User: A phenylalanine set among glutamates on a strand marks this site on the target, a CYTH domain-containing protein from Actinomycetes. The binder is an 86-residue minibinder.

Target: MMEIERKFLVVDDSWRSAVVSRRQIVQAYLAIGERSQVRVRSTGDQAWITVKGQAAGVSREEFETEVPVDFVDGVRAAGLCDGEPVEKERHVVAVEGHQFEVDVFHGANEGLILAELELDAPDAEFPRPGWLGTEVTDDKRYRNAYLAKSPYDTW

Starting binder: MTIRLRQINLSGEETERLLSLLRRARKSDDPREREEAQREIARRAREDPSTPAWPLVLAVLGRRLGSEELVEAGKRALREIARRQQ

Modelled complex:
Amino acid sequence: MMEIERKFLVVDDSWRSAVVSRRQIVQAYLAIGERSQVRVRSTGDQAWITVKGQAAGVSREEFETEVPVDFVDGVRAAGLCDGEPVEKERHVVAVEGHQFEVDVFHGANEGLILAELELDAPDAEFPRPGWLGTEVTDDKRYRNAYLAKSPYDTW
Amino acid sequence: MTIRLRQINLSGEETERLLSLLRRARKSDDPREREEAQREIARRAREDPSTPAWPLVLAVLGRRLGSEELVEAGKRALREIARRQQ
């Protein structure tokens, strides 16, 4: 089963009335490459370090483990970040049996709001609420690793 | 595919030690200090293959230094930990 992620700009704030949960996310990168990266992510009460490998043919390995919750702060304080940390609040928004993740970015990416939806297939149908704007799934500038190197405030 | 590994224990003291070694391995002006820190990270990754923190740091170091050998060593240790946890 394929897992497909679609990304959209958000055109207004009417989604806020359908939020079912919210969490803070801070991501810092220890290394960013074209086909591989190492990142640390915090959700406030948990933190993780992830090593993503380069794809070989049709497969790619990712290794992830939990680290202490203040690890991201340690990475930042030690000057070990590659690029700028990406800071955002993730809201889970219920729409007609689907859950969108609406991320409100802060810091160097202030002003950016993205909605993400995970689907089972590339052509799966999904609701299109009025707040859902232009699809940016294939625009690499909206990827977290790109934002770390080229923050929204520099566009 | 994401391979999730349980972290059994990483104290605050161990975290400070890990970040200090990584900083020295990457950023020290003294090449001997950089090499010593790199060797220590590799040693710790070997000594406790049930603890993923050190293999992950080894992979970070390999990526930043452009050393595929170090990246693969870290990933190899991570695969072994994943095997043991299943």

How are its mutants judged?

Reply: Each is compared with the parent sequence, meaning the best design so far. All structures and outcomes are computed predictions, not measurements.

User: Is the binder's Arg4 to Glu mutant better, worse or the same?

Reply: Worse, by prediction, so Arg4 stays. Neither design settles into a reliable pose, so contacts cannot explain this edit to the binder's strand. Added negative charge may be unwelcome near the target's glutamates.

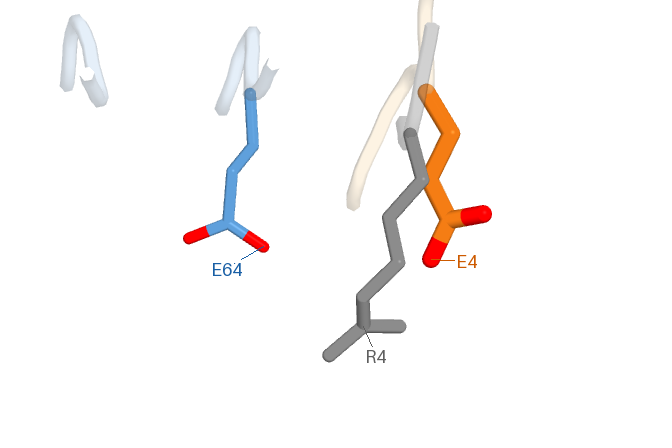
Binder Arg4 to Glu with target Glu64, showing the old side chain in gray, the new in orange and the target in blue. The close-ups each come from a single predicted structure, whose polar contacts are dashed; some don't hold up in repeat predictions, and the text doesn't count them.

User: How would you classify Gln7 to Pro?

Reply: Strongly affinity-enhancing in the prediction, and it becomes the parent sequence. The binder now has a well-defined pose, with Pro7 against target Glu66. Proline restricts the backbone, so it may hold the loop after the binder's strand in a shape suited to docking.

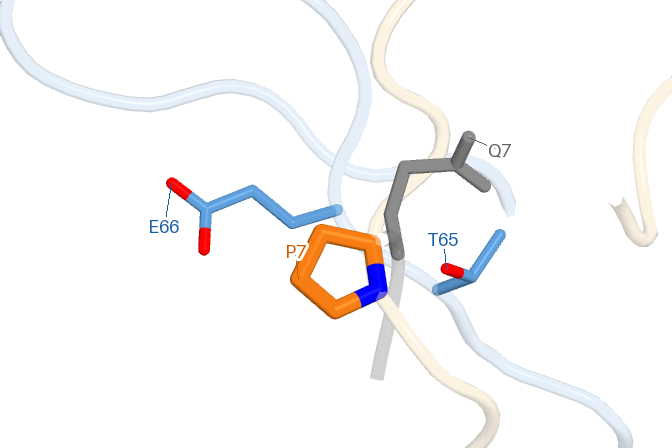
Binder Gln7 to Pro, with target Thr65 and Glu66.

User: Give me a call on Leu78 to Phe: keep, cut or indifferent?

Reply: Cut; predicted binding is far worse. Either side chain, in the binder's fourth helix, meets target Phe63. Elsewhere, however, binder Ile3, Pro52 and Arg64 lose their packing against target Glu61, Thr65 and Asp82, respectively. In this parent sequence, the larger ring may nudge the binder out of position.

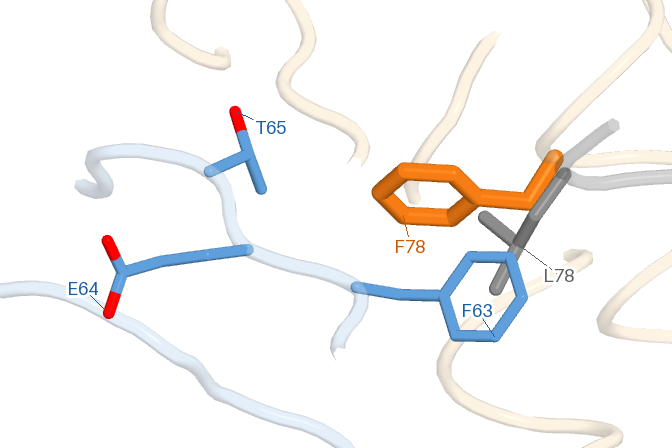
Binder Leu78 to Phe, with target Phe63, Glu64 and Thr65.

User: Does Leu5 to Lys with Pro7 to Asn disrupt association?

Reply: Yes, predicted association suffers badly, and no dependable pose remains. In the parent sequence, Leu5 lies against target Phe63 and hydrogen-bonds through its backbone to Glu64 and Thr65, while Pro7 meets target Glu66. Placing a charge beside the ring or loosening the loop could each be costly, but this mutant cannot separate them.

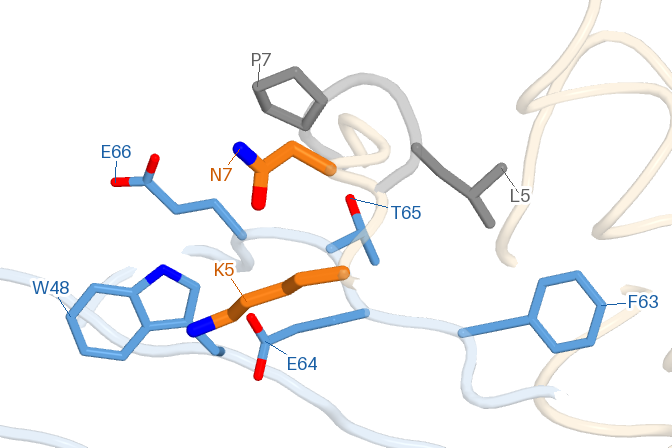
Binder Leu5 to Lys and Pro7 to Asn, laid onto the parent sequence's pose, with target Trp48 and Phe63 through Glu66.

User: Could Leu10 to Ile with Arg64 to Pro boost binding?

Reply: No, it is expected to reduce binding. Ile10, in a binder loop, sits more firmly on target Pro68, but Pro64 gives up the arginine's packing on target Ala31 and salt bridge to Asp82. Other contacts come and go. The lost arginine or a proline straining the binder's third helix may be responsible, though neither edit is isolated.

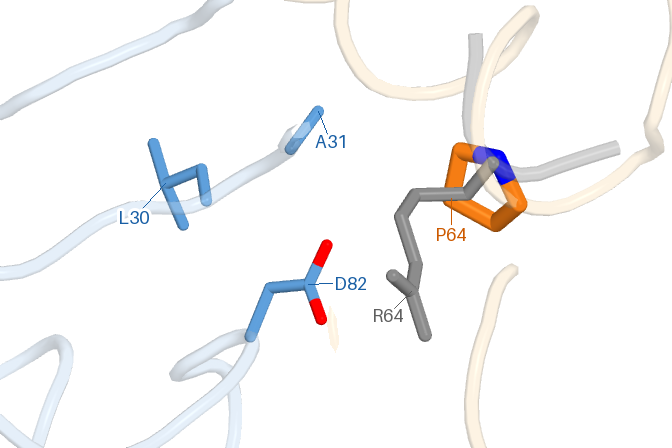
Binder Arg64 to Pro, with target Leu30, Ala31 and Asp82.

User: Does Leu5 to Phe improve complementarity?

Reply: No, modelled binding worsens. Phe5 keeps the leucine's backbone bonds and contact with target Phe63, and adds packing on Thr65. Yet binder Ile3 and Pro52 come away from target Glu61 and Thr65, suggesting that the ring makes room at its neighbours' expense.

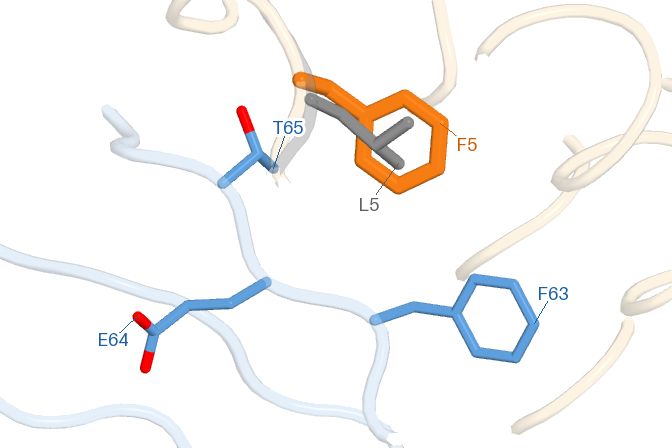
Binder Leu5 to Phe, with target Phe63, Glu64 and Thr65.

User: Is Arg26 to Leu better, worse or the same?

Reply: Better, by prediction, and it joins Pro7 in the parent sequence. Arg26, in the binder's first helix, rests on target Leu80 and hydrogen-bonds to its backbone, whereas leucine only grazes it. Meanwhile, binder Arg64 trades its salt bridge with target Asp82 for hydrogen bonds to the backbones of Leu30 and Leu80. Removing one arginine may let the other settle there.

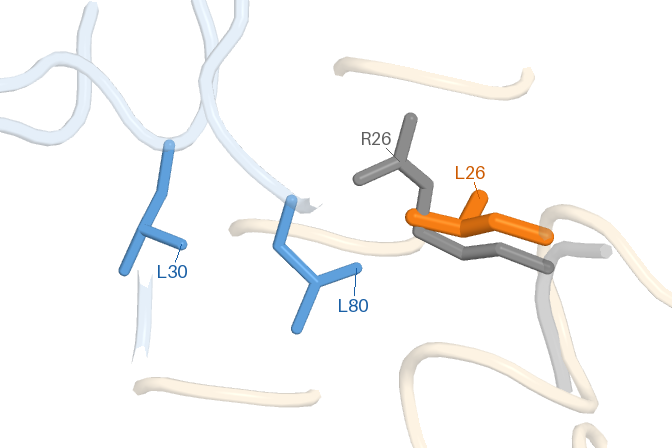
Binder Arg26 to Leu, with target Leu30 and Leu80.

User: Classify Ile3 to Ala with Lys75 to Phe.

Reply: Neutral for predicted affinity, so neither is carried forward. Ala3 retains contact with target Phe63 and backbone pairing with Glu62 and Glu64, bonds that need no large side chain. In the binder's fourth helix, Lys75 meets target Phe63, while Phe75 also reaches Val51, Lys52, Gly53 and Glu61. The wider contact brings this mutant no net gain.

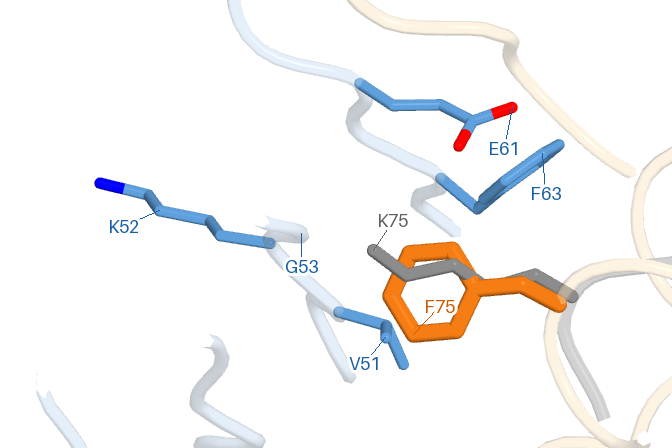
Binder Lys75 to Phe, with target Val51, Lys52, Gly53, Glu61 and Phe63.

User: What is your call on Val60 to Ala with Arg63 to Val?

Reply: Keep; predicted binding improves, and both third-helix edits enter the parent sequence. Ala60 touches target Leu30 and Val38, as valine does. Binder Arg63 meets target Ala31 and Gly33 and hydrogen-bonds to Ser36, whereas Val63 nestles against Ala31, Ile32 and Ser36.

Binder Leu18 and Ala59 also gain contact with target Phe71 and Val51, and binder Arg64 recovers its salt bridge. Smaller side chains may seat the helix better, though neither edit can take the credit alone.

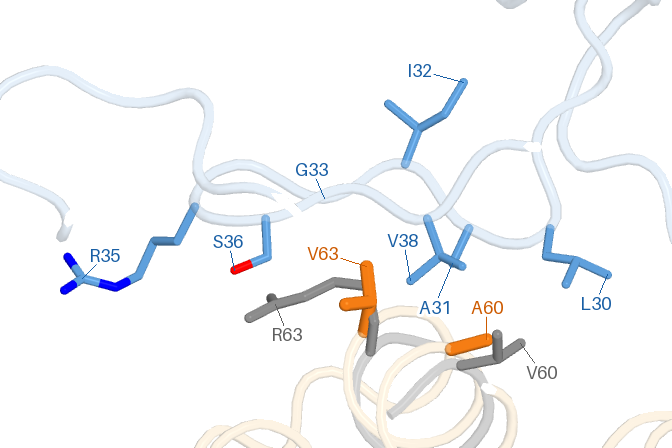
Binder Val60 to Ala and Arg63 to Val, with target Leu30 through Gly33, Arg35, Ser36 and Val38.

User: Does Thr2 to Ile with Ile8 to Val disrupt association?

Reply: No, computed association is about level, and the parent sequence stands. On the binder's strand, Ile2 still touches target Glu62 but lacks threonine's hydrogen bond. In the loop, Val8 keeps the backbone pairing with target Glu66 and packing on Val67, but loses Thr65. Binder Leu18 also leaves target Phe71. The retained backbone pairing may matter more than these losses.

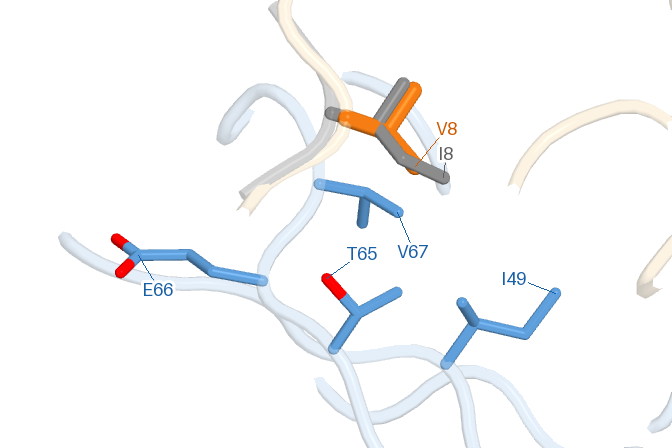
Binder Ile8 to Val, with target Ile49, Thr65, Glu66 and Val67.

User: Could Arg79 to Asn strengthen binding?

Reply: No, binding is expected to stay level, so Arg79 remains. This fourth-helix position loses its salt bridge to target Glu61 but still meets Phe63. Binder Lys75 gains hydrogen bonds to the backbones of target Gly53 and Glu61, perhaps compensating, while binder Met1 and Glu68 each shed a contact.

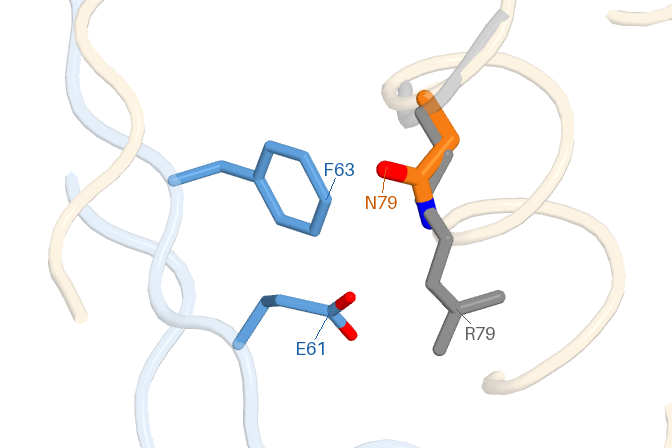
Binder Arg79 to Asn, with target Glu61 and Phe63.

User: Does Leu78 to Phe improve the fit in the current parent sequence?

Reply: No, predicted binding is about unchanged, and Leu78 stays. The ring reaches beyond target Phe63 to Glu64 and Thr65. Binder Ile3 and Leu5 lose contacts, while Leu10, Leu19 and Leu22 gain them. The same edit carries a large predicted penalty before binder positions 26, 60 and 63 change, so those edits may together help accommodate it.

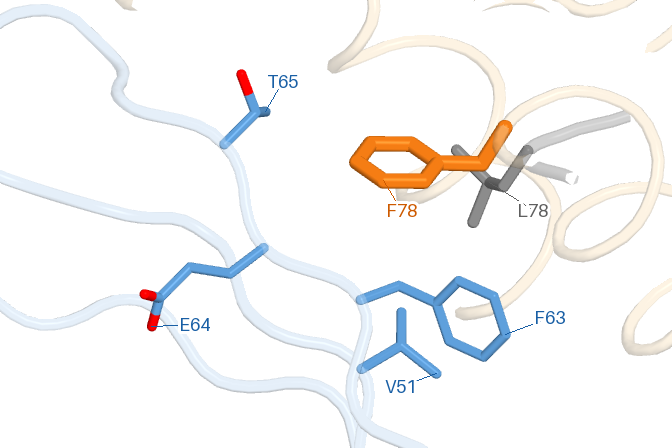
Binder Leu78 to Phe, with target Val51, Phe63, Glu64 and Thr65.

User: Is Arg79 to Ile better, worse or the same?

Reply: About the same in the prediction, so it is left out. Isoleucine keeps contact with target Phe63 without the Glu61 salt bridge, and binder Lys75 bonds to the backbones of target Gly53 and Ser59. As with asparagine, that bridge appears dispensable.

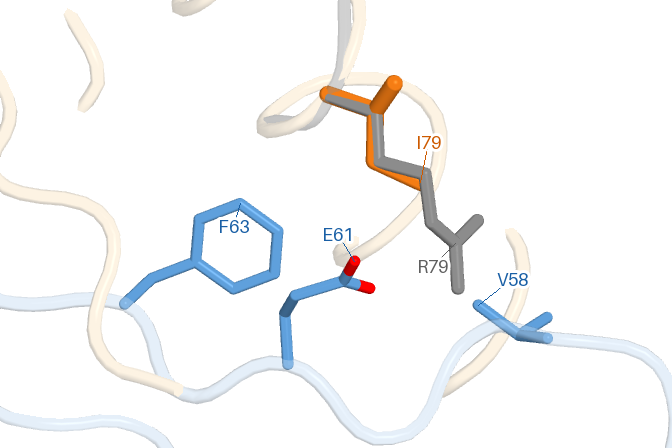
Binder Arg79 to Ile, with target Val58, Glu61 and Phe63.

User: How does Leu10 to Met classify?

Reply: Neutral for modelled affinity, and it is not adopted. Leu10 only brushes target Pro68 and Phe71. The longer methionine rests against Phe71, but binder Ile3 slips off target Glu61, possibly cancelling any gain.

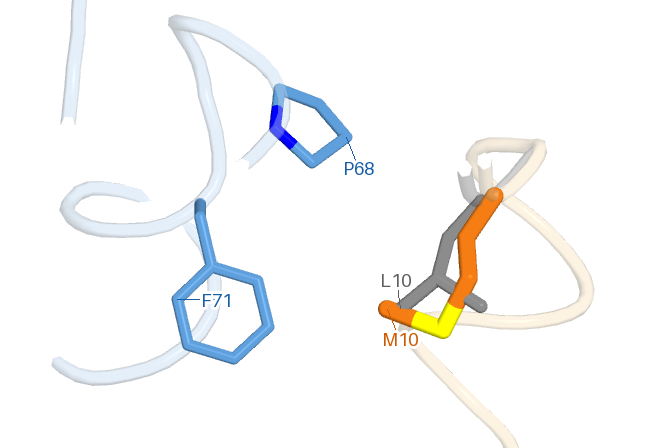
Binder Leu10 to Met, with target Pro68 and Phe71.

User: Keep, cut or indifferent on Arg23 to Leu?

Reply: Indifferent; predicted binding is flat, so Arg23 stays. Both side chains reach from the binder's first helix to target Leu80, suggesting that this contact needs hydrocarbon more than charge. Binder Leu10 settles onto target Pro68 and Phe71, while binder Leu5 parts from target Phe63.

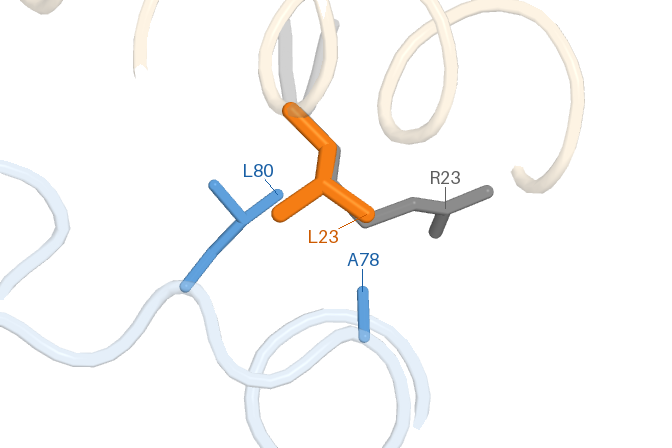
Binder Arg23 to Leu, with target Ala78 and Leu80.

User: Which design is best overall?

Reply: The one carrying Gln7 to Pro, Arg26 to Leu, Val60 to Ala and Arg63 to Val. It is predicted to bind far better than the start, with a confidently modelled interface.

Final binder: MTIRLRPINLSGEETERLLSLLRRALKSDDPREREEAQREIARRAREDPSTPAWPLVLAALGVRLGSEELVEAGKRALREIARRQQ

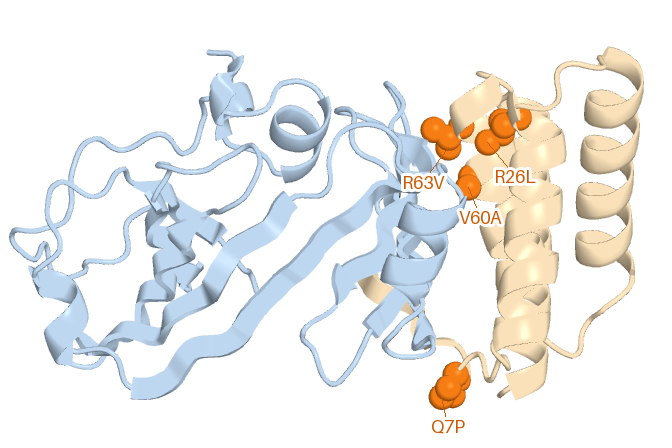
The final complex, with the target pale blue, the binder pale orange and side chains that differ from the start as orange spheres.

User: What does this target want from a binder?

Reply: The predictions favor a strand and loop, binder residues 1 to 8, that pair backbone to backbone along target Arg60 to Glu66, with proline at binder position 7. Binder Arg4 supplies a positive partner for target Glu64, while binder Ile3, Leu5, Leu78 and the long side chains of Lys75 and Arg79 surround target Phe63.

Nearby, binder Leu18, Leu19 and Leu22 cover the target's hydrophobic Phe71, Val75 and Leu80, and leucine is preferred to arginine at binder position 26. The compact binder pair Ala60 and Val63 suits the surface around target Leu30 to Val38, with binder Arg64 reaching target Asp82.

The predictions disfavor glutamate at binder position 4 and phenylalanine at 5, while phenylalanine at 78 is neutral at best. They also count against Lys5 with Asn7, and Ile10 with Pro64, each seen only as a pair. Binder positions 23 and 79 look tolerant, and a larger side chain that touches more of the target does not by itself improve predicted binding.